# Designing a 70-Residue Minibinder against an Ornithine Acyltransferase

The target is L-ornithine N(alpha)-acyltransferase from Pseudomonadota, shown here as a sequence that may be one domain of the protein. All structures and binding outcomes below were computed by a model, not measured in the laboratory.

Target sequence: MAIAEDINFSSLNLRTGNLEVRLAENNLEIDAAQALRYKIFFEEMDAIPNKNQKRLKRDIDLYDPYFDHILVIDHDIRGPFRNKVVGTYRLNRGITKTKKNFFYTASEFNIEKLLNFSGEILELGRSCVSQKHRNGKTMQLLWNFIALYVIKNNIKIMFGCASFPGINAKKHIMALKYLQEKYLAPLEMRPFALNEKKVCLEKISSSSSNLDNFKKFLGLIPPLIKGYIRLGAYVGEGAVIDHEFNTIDVCIVLPTKKVASRYMEHYDRK

Starting binder sequence: MESPREELLREFREELEEFRRRRDDDDDDDDDDDDSREFRKYFLVFLFTFAVFEAFLPDDDDFEELFFAI

Co-folded model of the target and the binder:
Amino acid sequence: MAIAEDINFSSLNLRTGNLEVRLAENNLEIDAAQALRYKIFFEEMDAIPNKNQKRLKRDIDLYDPYFDHILVIDHDIRGPFRNKVVGTYRLNRGITKTKKNFFYTASEFNIEKLLNFSGEILELGRSCVSQKHRNGKTMQLLWNFIALYVIKNNIKIMFGCASFPGINAKKHIMALKYLQEKYLAPLEMRPFALNEKKVCLEKISSSSSNLDNFKKFLGLIPPLIKGYIRLGAYVGEGAVIDHEFNTIDVCIVLPTKKVASRYMEHYDRK
Amino acid sequence: MESPREELLREFREELEEFRRRRDDDDDDDDDDDDSREFRKYFLVFLFTFAVFEAFLPDDDDFEELFFAI
């Protein structure tokens, strides 16, 4: 388990060997993140770009100006800066003076409960990593950075959209119902799928024994969502069809105290 | 043969014992001076990152699928 070699808590900059993780500092650097997002989501993962996105080869949306953008930079890659950006995430605290609480997730889910929750909340999204960098070192640096950001800003709840591939709801209905039954967020922090975008669910019959069903349903849940659930996350109520990204989305809600609690309890014990 | 997850858990336990020894050896009145606050922040980053790594590195999952989120 390697923590990043150089942690600077005040500057939010992490370095391990050739990799650096930090926030984008200008529009050129945000552009690099948008180029990587297009390459990964639209070219590799078959999302459907609009005409402007296709022309520019950029994943751009209305929310980008209101996010902090994490960059993973590989200094060993030659060429212009955008070639060196091998990973990204975007983070939104909803605190800009020009547009408070302008969250991407609100375009798919009613998040009034989150907006009224006591304490700081953080929207995460648009995570992607180029193929050659999909390894433990990159994952470690990204989440070291997110942990620093969360701790520095006293974030109490993290949230965002997480996706099942494709828009065929029947393919995912068992997994969706399982998540709703077992991991539904408490009402005081529960997002609700917007009625006009909500997946139309049909009746399905229950499956067999609890232990076999649990293992079976874990295999039906995408690894990213499964990881969030293991981390202590909940899901919001309902799911949304996302035609642009060719996905069915659920809202993930993760109180930060859930992340640390099982290890903090062990640490504090005498 | 030890998996990457099992190795991570072993390293975590070793680091946790070191943090406990350091806490137990601290004889100032547990005040919140700058050095103590920085140590707690570093420890929280460690715990957070370890929890994430454990949650996302199961032996039976496709690791590459963990690097995409809309």
């Amino acid at each position: 388990m390697a923590i990043a070699e150089d942690i600077n808590f005040s500057s939010l900059n992490l370095r391990t060997g050739n990799l650096e993780v930090r926030l984008a500092e200008n529009n050129l650097e945000i552009d690099a993140a948008q180029a990587l997002r297009y390459k990964i989501f639209f070219e590799e993962m078959d999302a459907i770009p609009n005409k402007n996105q296709k022309r520019l080869k950029r994943d751009i949306d209305l929310y980008d100006p209101y996010f902090d953008h994490i960059l993973v930079i590989d200094h060993d890659i030659r060429g212009p800066f955008r070639n060196k950006v091998v990973g990204t995430y975007r983070l939104n605290r909803g605190i800009t003076k020009t547009k408070k609480n302008f969250f991407y997730t609100a375009s798919e889910f009613n998040i009034e409960k989150l907006l009224n929750f006591s304490g700081e909340i953080l929207e995460l999204g648009r995570s992607c990593v180029s193929q050659k960098h999909r390894n433990g070192k990159t994952m470690q640096l990204l989440w070291n950075f997110i942990a620093l950001y969360v701790i520095k800003n006293n974030i109490k709840i993290m949230f965002g959209c997480a996706s099942f591939p494709g828009i065929n709801a029947k393919k995912h209905i068992m997994a969706l119902k399982y998540l709703q039954e077992k991991y539904l967020a408490p009402l005081e922090m529960r997002p609700f799928a917007l009625n006009e975008k909500k997946v139309c669910l049909e009746k399905i019959s229950s499956s067999s024994s609890n232990l076999d069903n649990f293992k079976k349903f874990l295999g039906l849940i995408p690894p990213l969502i499964k990881g969030y659930i293991r981390l202590g996350a909940y899901v919001g109520e309902g799911a949304v069809i996302d035609h642009e990204f060719n996905t069915i989305d659920v809202c993930i809600v993760l109180p930060t105290k859930k992340v640390a609690s099982r290890y903090m309890e062990h640490y504090d014990r005498k | 043969m030890e998996s990457p997850r099992e190795e991570l858990l072993r390293e975590f336990r070793e680091e946790l014992e070191e943090f406990r020894r350091r806490r137990d050896d601290d004889d100032d009145d547990d005040d919140d001076d700058d050095d103590s606050r920085e140590f707690r922040k570093y420890f929280l980053v460690f715990l957070f990152t370890f929890a994430v790594f454990e949650a996302f590195l199961p032996d039976d999952d496709d690791f590459e699928e963990l690097f995409f989120a809309i």

The site combines several kinds of surface. Target helices present nonpolar side chains, among them Met139, Trp143, Ala147, Leu148 and Ile151, with Leu224 and Leu231 nearby. Near the target's Arg126 lie three acids, Glu108, Asp242 and Asp249. Arg134 and Met45 border another part of the site. The starting design had no confidently predicted pose, so its contacts cannot be described. It served as the first baseline.

## 1. V52S + A55K + L66Y

This design changed Val52 and Ala55 on binder helix 2 and Leu66 on helix 3. It was a poorer predicted binder than the baseline, which was kept. Neither design had a reliable pose, so no contacts explain the result. The mutations put a small polar group, a positive charge and a larger hydroxyl-bearing ring in place of nonpolar side chains, but their separate effects are unknown.

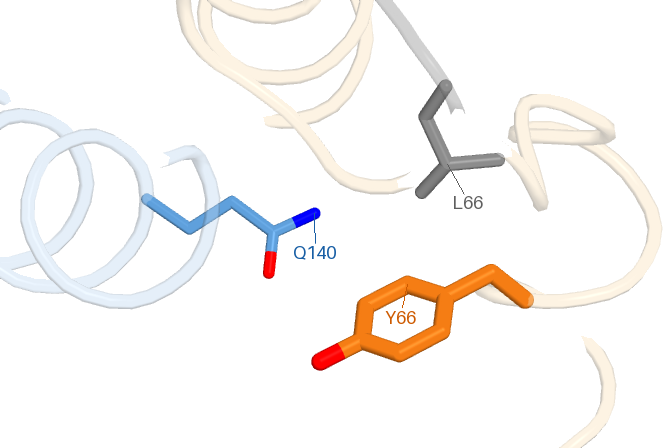
Close-up of L66Y with the target's Gln140, showing the old side chain in gray, the new one in orange and the target residue in blue. Each close-up shows one of several predicted models, with close polar atoms joined by dashes; the description keeps to bonds found in a majority of the models.

## 2. F53L + F68I + I70K

One mutation fell on helix 2 and two in the C-terminal loop. Together they gave a better predicted binder, the new baseline, now with a confident pose. Leu53 packed against the target's Met139 and Gln140, and Ile68 against Ile40, Phe41, Met45 and Arg134. Lys70 formed salt bridges with Glu108, Asp242 and Asp249 and a hydrogen bond to Tyr104, while its backbone paired with Arg126. A positive charge beside three acids probably helped, though the three mutations were not separated.

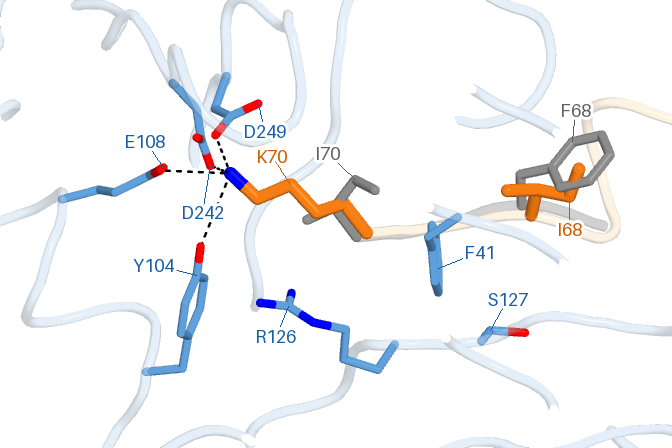
Close-up of I70K and F68I with the target's Phe41, Tyr104, Glu108, Arg126, Ser127, Asp242 and Asp249.

## 3. A55I + P58A + A69S

Here two helix 2 residues and one loop residue changed, and predicted affinity rose; this design became the baseline. Ala55 had packed on the target's Arg230 and Leu231; Ile55 kept both and added Gly227, but lost a backbone hydrogen bond to Arg230. Position 58 had no steady contact before or after. Ser69 kept the backbone pairing with Arg126 and Ser127. Elsewhere, Phe63 gained Met139 and Leu47 lost Tyr267. The larger nonpolar side chain at 55 may have contributed.

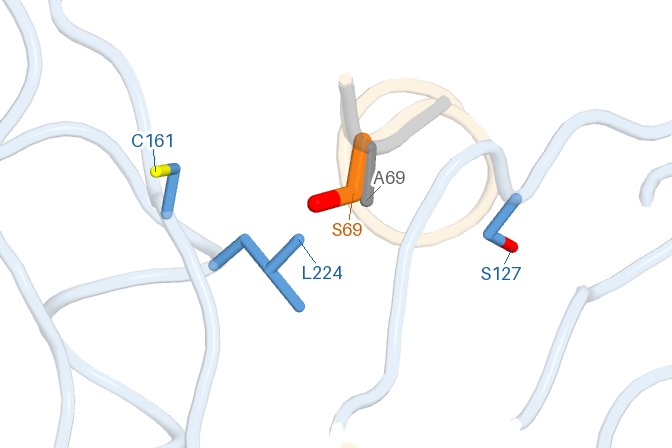
Close-up of A69S with the target's Ser127, Cys161 and Leu224.

## 4. R23M + D24Y + I68M

Two mutations on helix 1 joined one in the C-terminal loop. The set was predicted to be neutral, and the baseline stood. Met23 packed on the target's Tyr267, as Arg23 had. Tyr24 gained hydrogen bonds to Arg269 and to the backbone of His266, where Asp24 had made no steady contact. Met68 kept Ile40, Met45 and Arg134 but lost Phe41. Small gains and losses may have offset each other.

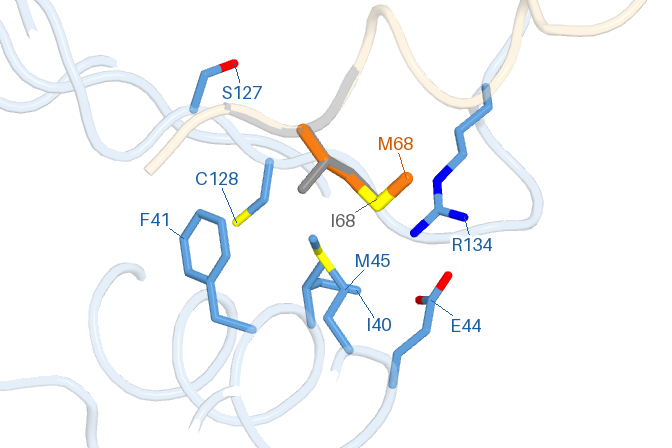
Close-up of I68M with the target's Ile40, Phe41, Glu44, Met45, Ser127, Cys128 and Arg134.

## 5. L53I + L57V + F67M

These mutations altered two helix 2 residues and one on helix 3. The design was a far poorer predicted binder and was not carried forward. In the baseline, Leu53 packed on the target's Met139 and Gln140, and Leu57 on Met139. Phe67 covered Val129, Arg134, Asn135, Thr138 and Met139, with backbone pairing to Val129. The new design had no dependable pose. All three replacements were nonpolar, so altered size and shape is a likelier explanation than polarity.

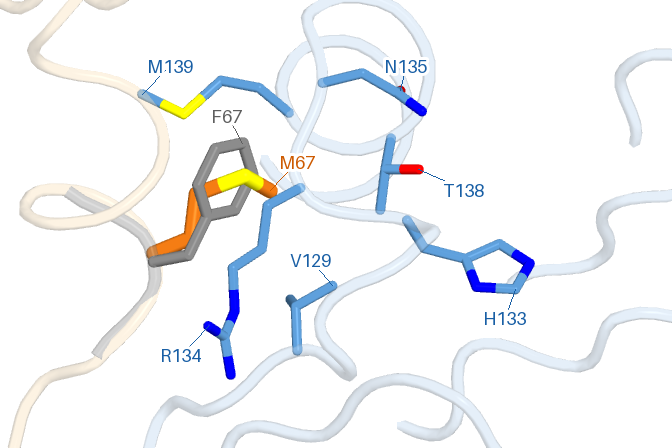
Close-up of F67M with the target's Val129, His133, Arg134, Asn135, Thr138 and Met139.

## 6. L8R + R22L + F56I

With two changes on helix 1 and one on helix 2, predicted affinity fell sharply, leaving the baseline in place. Leu8 had packed on the target's Gly136 and Gln140, while Arg22 had no steady contact. Phe56 had spanned Met139, Trp143, Leu224, Gly227, Tyr228 and Leu231. The variant's pose was too uncertain to show what replaced these contacts. Losing the large aromatic ring at 56 may have mattered, but L8R was not tested apart from it.

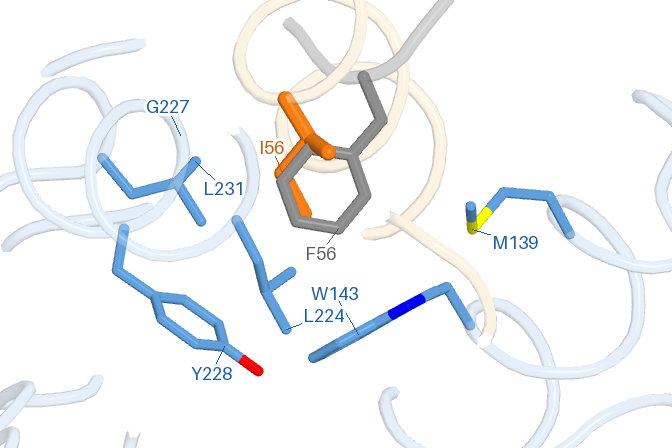
Close-up of F56I with the target's Met139, Trp143, Leu224, Gly227, Tyr228 and Leu231.

## 7. F43N + V45N + L53E

All three mutations lay on helix 2, and the combination was predicted to be strongly deleterious; the baseline was retained. Phe43 had packed on the target's Tyr267, and Val45 on Ile7, Phe9, Ala147, Leu148 and Ile151. Leu53 had met Met139 and Gln140. No confident pose survived. Polar and charged groups probably suit this largely nonpolar surface poorly.

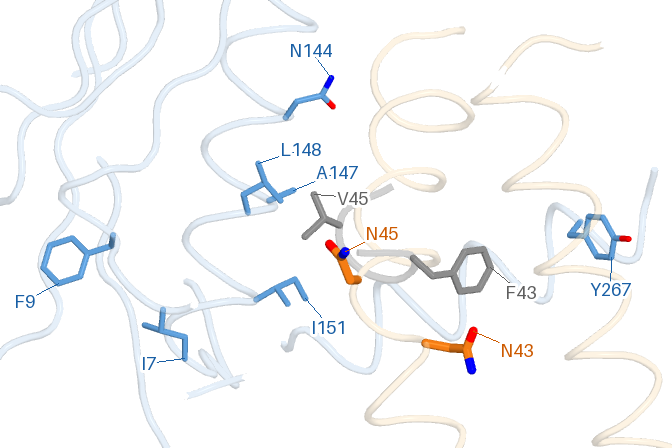
Close-up of V45N and F43N with the target's Ile7, Phe9, Asn144, Ala147, Leu148, Ile151 and Tyr267.

## 8. E15A + L16I + L53P

This design changed two helix 1 residues and, again, Leu53 on helix 2. It was a much poorer predicted binder than the unchanged baseline. Glu15 had packed on the target's Met1 and Ala2, Leu16 had only a marginal contact with Tyr263, and Leu53 had packed on Met139 and Gln140. The new pose could not be trusted. Proline commonly disrupts helices, which may have contributed.

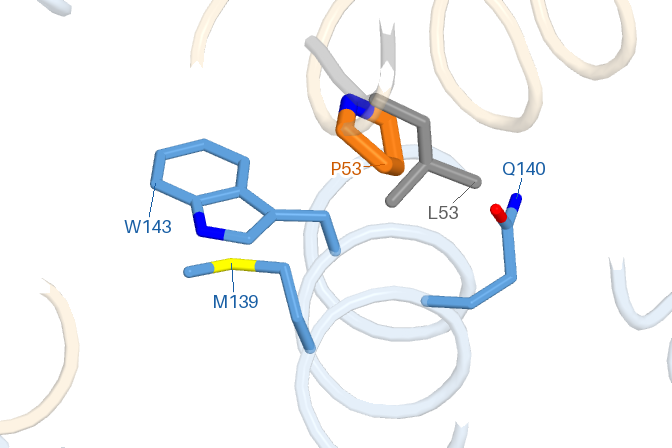
Close-up of L53P with the target's Met139, Gln140 and Trp143.

## 9. L44F + E54Y + I68N

Two helix 2 mutations were combined with one in the C-terminal loop. Predicted affinity dropped by a large margin, so the baseline remained, although this pose was resolved. Phe44 kept the target's Ile151 and added Val150. Tyr54 lost the hydrogen bond Glu54 had made to Tyr263, grazing His266 and Lys270 instead. Asn68 kept Ile40 and Met45 and bonded to the backbone of Val129, but lost Phe41 and Arg134. Replacing a nonpolar side chain with a polar one at 68 may be part of the cause.

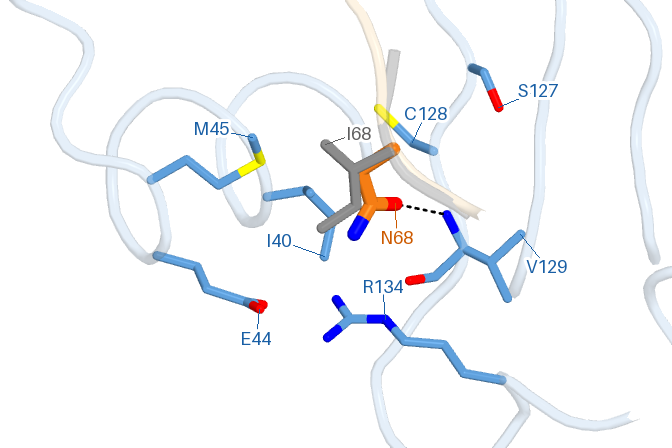
Close-up of I68N with the target's Ile40, Glu44, Met45, Ser127, Cys128, Val129 and Arg134.

## 10. D62W + E65Y + K70L

The mutations fell in the loop before helix 3, on helix 3 and in the C-terminal loop. They were predicted to be highly deleterious together, and the baseline did not change. Trp62 and Tyr65 still packed on the target's Pro223, as Asp62 and Glu65 had. Leu70 kept its backbone bonds to Arg126 and gained Phe41, but lost Tyr104 and the salt bridges with Glu108, Asp242 and Asp249. Loss of the positive charge is a plausible reason for the decline.

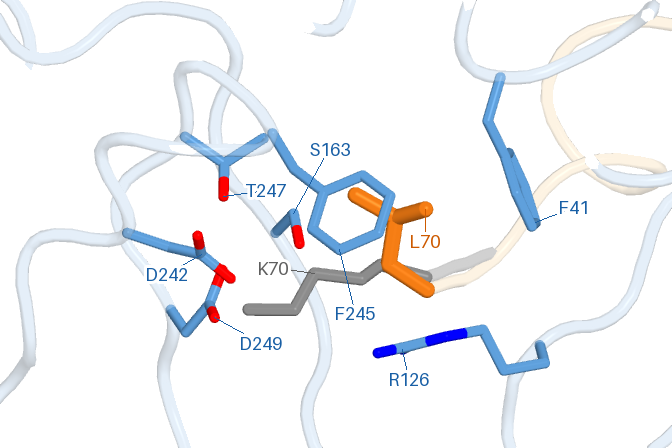
Close-up of K70L with the target's Phe41, Arg126, Ser163, Asp242, Phe245, Thr247 and Asp249.

## 11. F19I + F67R + I68L

One change on helix 1 accompanied neighboring changes at the end of helix 3 and in the loop after it. This was a far poorer predicted binder, and the baseline stayed. Phe19 had no steady target contact. Phe67 had packed on the target's Val129, Arg134, Asn135, Thr138 and Met139, and Ile68 on Ile40, Phe41, Met45 and Arg134. No reliable pose replaced them. Arginine at 67 may have been repelled by the target's Arg134.

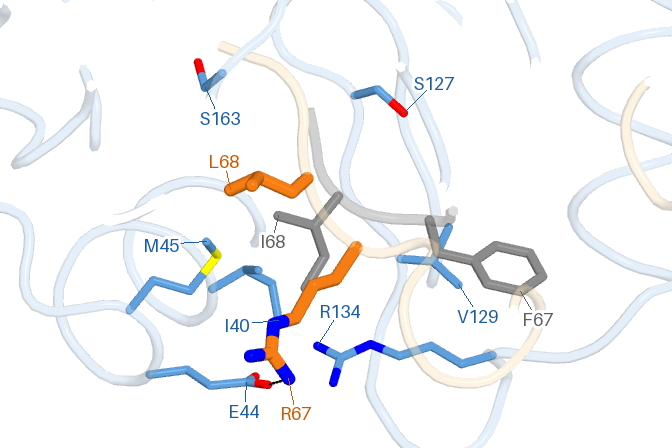
Close-up of F67R and I68L with the target's Ile40, Glu44, Met45, Ser127, Val129, Arg134 and Ser163.

## 12. F43Y + E65D + F67L

With one mutation on helix 2 and two on helix 3, the design was a better predicted binder and became the baseline. Tyr43 touched the target's Tyr267 only lightly, and Asp65 kept Pro223. Leu67 retained Val129, Arg134 and Met139, lost Asn135 and Thr138, and exchanged its backbone pairing with Val129 for a backbone hydrogen bond to Ser127. The mutated positions do not clearly explain the gain. Elsewhere, Asp59 formed salt bridges with Lys226 and Arg230, which may have helped.

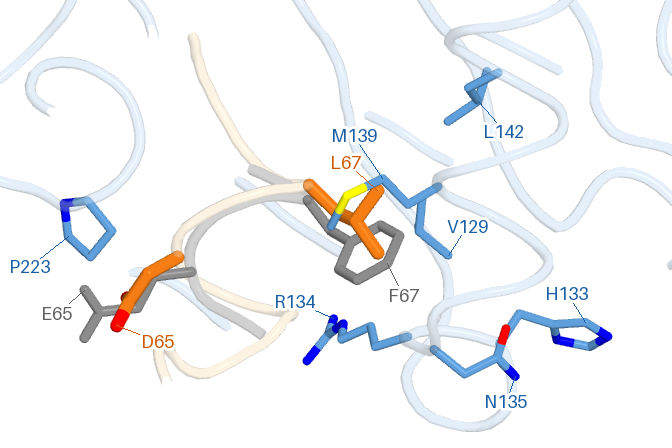
Close-up of F67L and E65D with the target's Val129, His133, Arg134, Asn135, Met139, Leu142 and Pro223.

## 13. F19L + K41L

This pair, on helices 1 and 2, was predicted to be beneficial and set a new baseline. Position 19 had no steady contact with either side chain. Leu41 packed on the target's Phe9 and Ile151, just as Lys41 had. Tyr42 gained Ile3, while Phe48 lost Thr256. An uncharged, nonpolar residue may suit Phe9 and Ile151 better than lysine, though F19L was not tested separately.

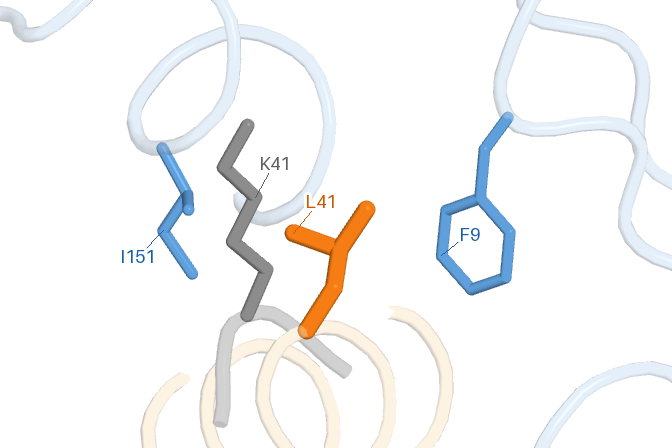
Close-up of K41L with the target's Phe9 and Ile151.

## 14. T49I + I68L + K70E

A helix 2 mutation was paired with two in the C-terminal loop. Predicted affinity fell steeply, and the baseline was kept. Thr49 had packed on the target's Trp143 and Asn144 and hydrogen-bonded to Asn144. Ile68 had packed on Ile40, Phe41, Met45, Cys128 and Arg134. Lys70 had paired with Glu108, Asp242 and Asp249. The variant had no confident pose. Glutamate would be expected to repel those three acids, a likely part of the loss.

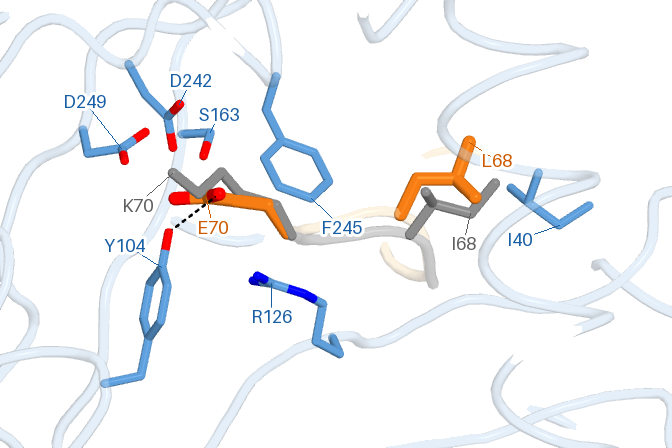
Close-up of K70E and I68L with the target's Ile40, Tyr104, Arg126, Ser163, Asp242, Phe245 and Asp249.

## 15. L47H + T49A + D61P

Two helix 2 residues and one in the loop before helix 3 were replaced. The result was a far poorer predicted binder, so the baseline held. Leu47 had packed on the target's Tyr263, Thr49 had packed on Trp143 and Asn144 while hydrogen-bonding to the latter, and Asp61 had packed on Pro223 and bridged to Lys226. No trustworthy pose was found afterward. The side chains of alanine and proline cannot restore the lost hydrogen bond or salt bridge, which may account for some of the fall.

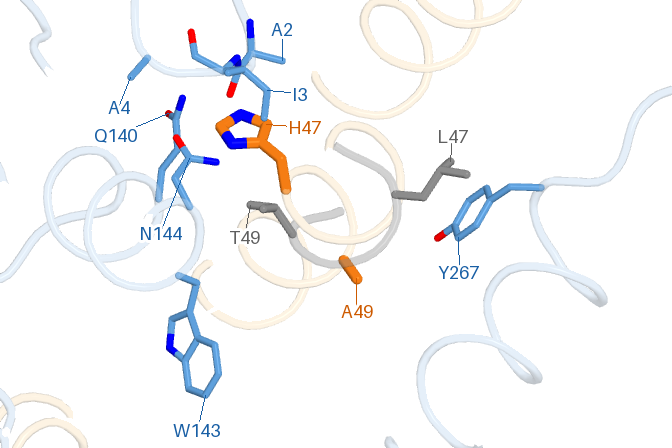
Close-up of L47H and T49A, with the variant laid onto the earlier design's pose and the target's Ala2, Ile3, Ala4, Gln140, Trp143, Asn144 and Tyr267 drawn.

## 16. L8V + F63V

These mutations, on helices 1 and 3, made a poorer predicted binder, and the baseline was unchanged. Leu8 had packed on the target's Gly136; Val8 made only a slight contact with Gln140. Val63 kept Asn135 and Met139 but lost the Arg134 and Gly136 contacts of Phe63. Elsewhere, Phe48 lost Trp143, while Leu66 gained Leu224. The smaller side chains probably covered less of the surface.

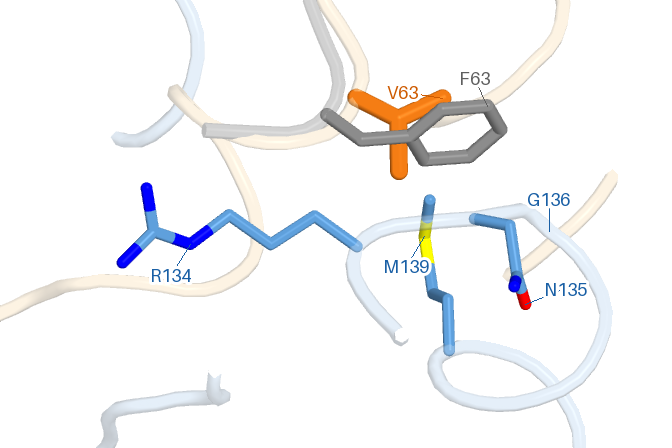
Close-up of F63V with the target's Arg134, Asn135, Gly136 and Met139.

## 17. L8V + D61P + E64S

Changes on helix 1, in the loop before helix 3 and on helix 3 were together predicted to be deleterious, and the baseline stood. Val8 kept the target's Gly136 this time. Pro61 kept Pro223 but lost the salt bridge with Lys226. Ser64 replaced a salt bridge to Arg134 with a hydrogen bond and lost Met45, though it also removed a like charge near Glu44. Losing two charge pairs may have outweighed that relief.

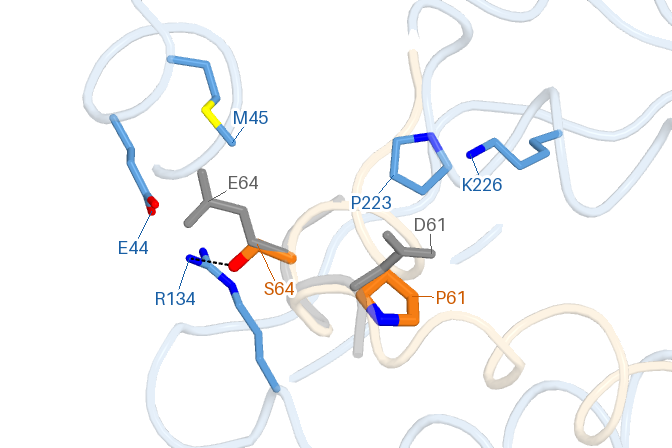
Close-up of E64S and D61P with the target's Glu44, Met45, Arg134, Pro223 and Lys226.

## The final design

The overall best was design 13, a far better predicted binder than the starting sequence.

Final binder sequence: MESPREELLREFREELEELRRRRDDDDDDDDDDDDSREFRLYYLVFLFTFAVLEIFLADDDDFEDLLISK

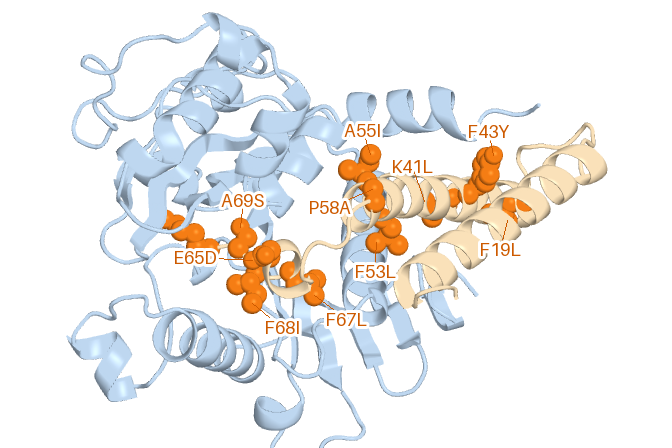
The whole final complex, with the target pale blue, the binder pale orange and the side chains that differ from the start shown as orange spheres.

## What this target wants from a binder

The predictions favor a nonpolar helix 2 against the target's helices. Val45, Leu53, Ile55 and Phe56 carry much of this contact. At 53, isoleucine, glutamate and proline all appeared in far poorer designs, so leucine is the safest choice, although other mutations were always present. At 55, isoleucine belonged to a better design and lysine to a poorer one. Thr49 adds a hydrogen bond to the target's Asn144; both sets that replaced it did much worse.

Position 70 favors a positive charge. Lysine meets Glu108, Asp242 and Asp249, while leucine and glutamate each appeared in far poorer sets. Next to it, position 68 favors isoleucine; methionine came out neutral in its set, but leucine and asparagine accompanied large losses. At 67, leucine arrived with an improvement, whereas methionine and arginine arrived with steep declines.

Leu8 and Phe63 are worth keeping, since smaller or charged replacements at 8 and valine at 63 occurred only in poorer designs. Acidic side chains at 59, 61 and 64 suit the target's Lys226, Arg230 and Arg134. The predictions advise against polar groups on the nonpolar face of helix 2, negative charge near the three acids, and proline at 53 or 61. Because every design combined mutations, these remain preferences to test individually, not proven rules.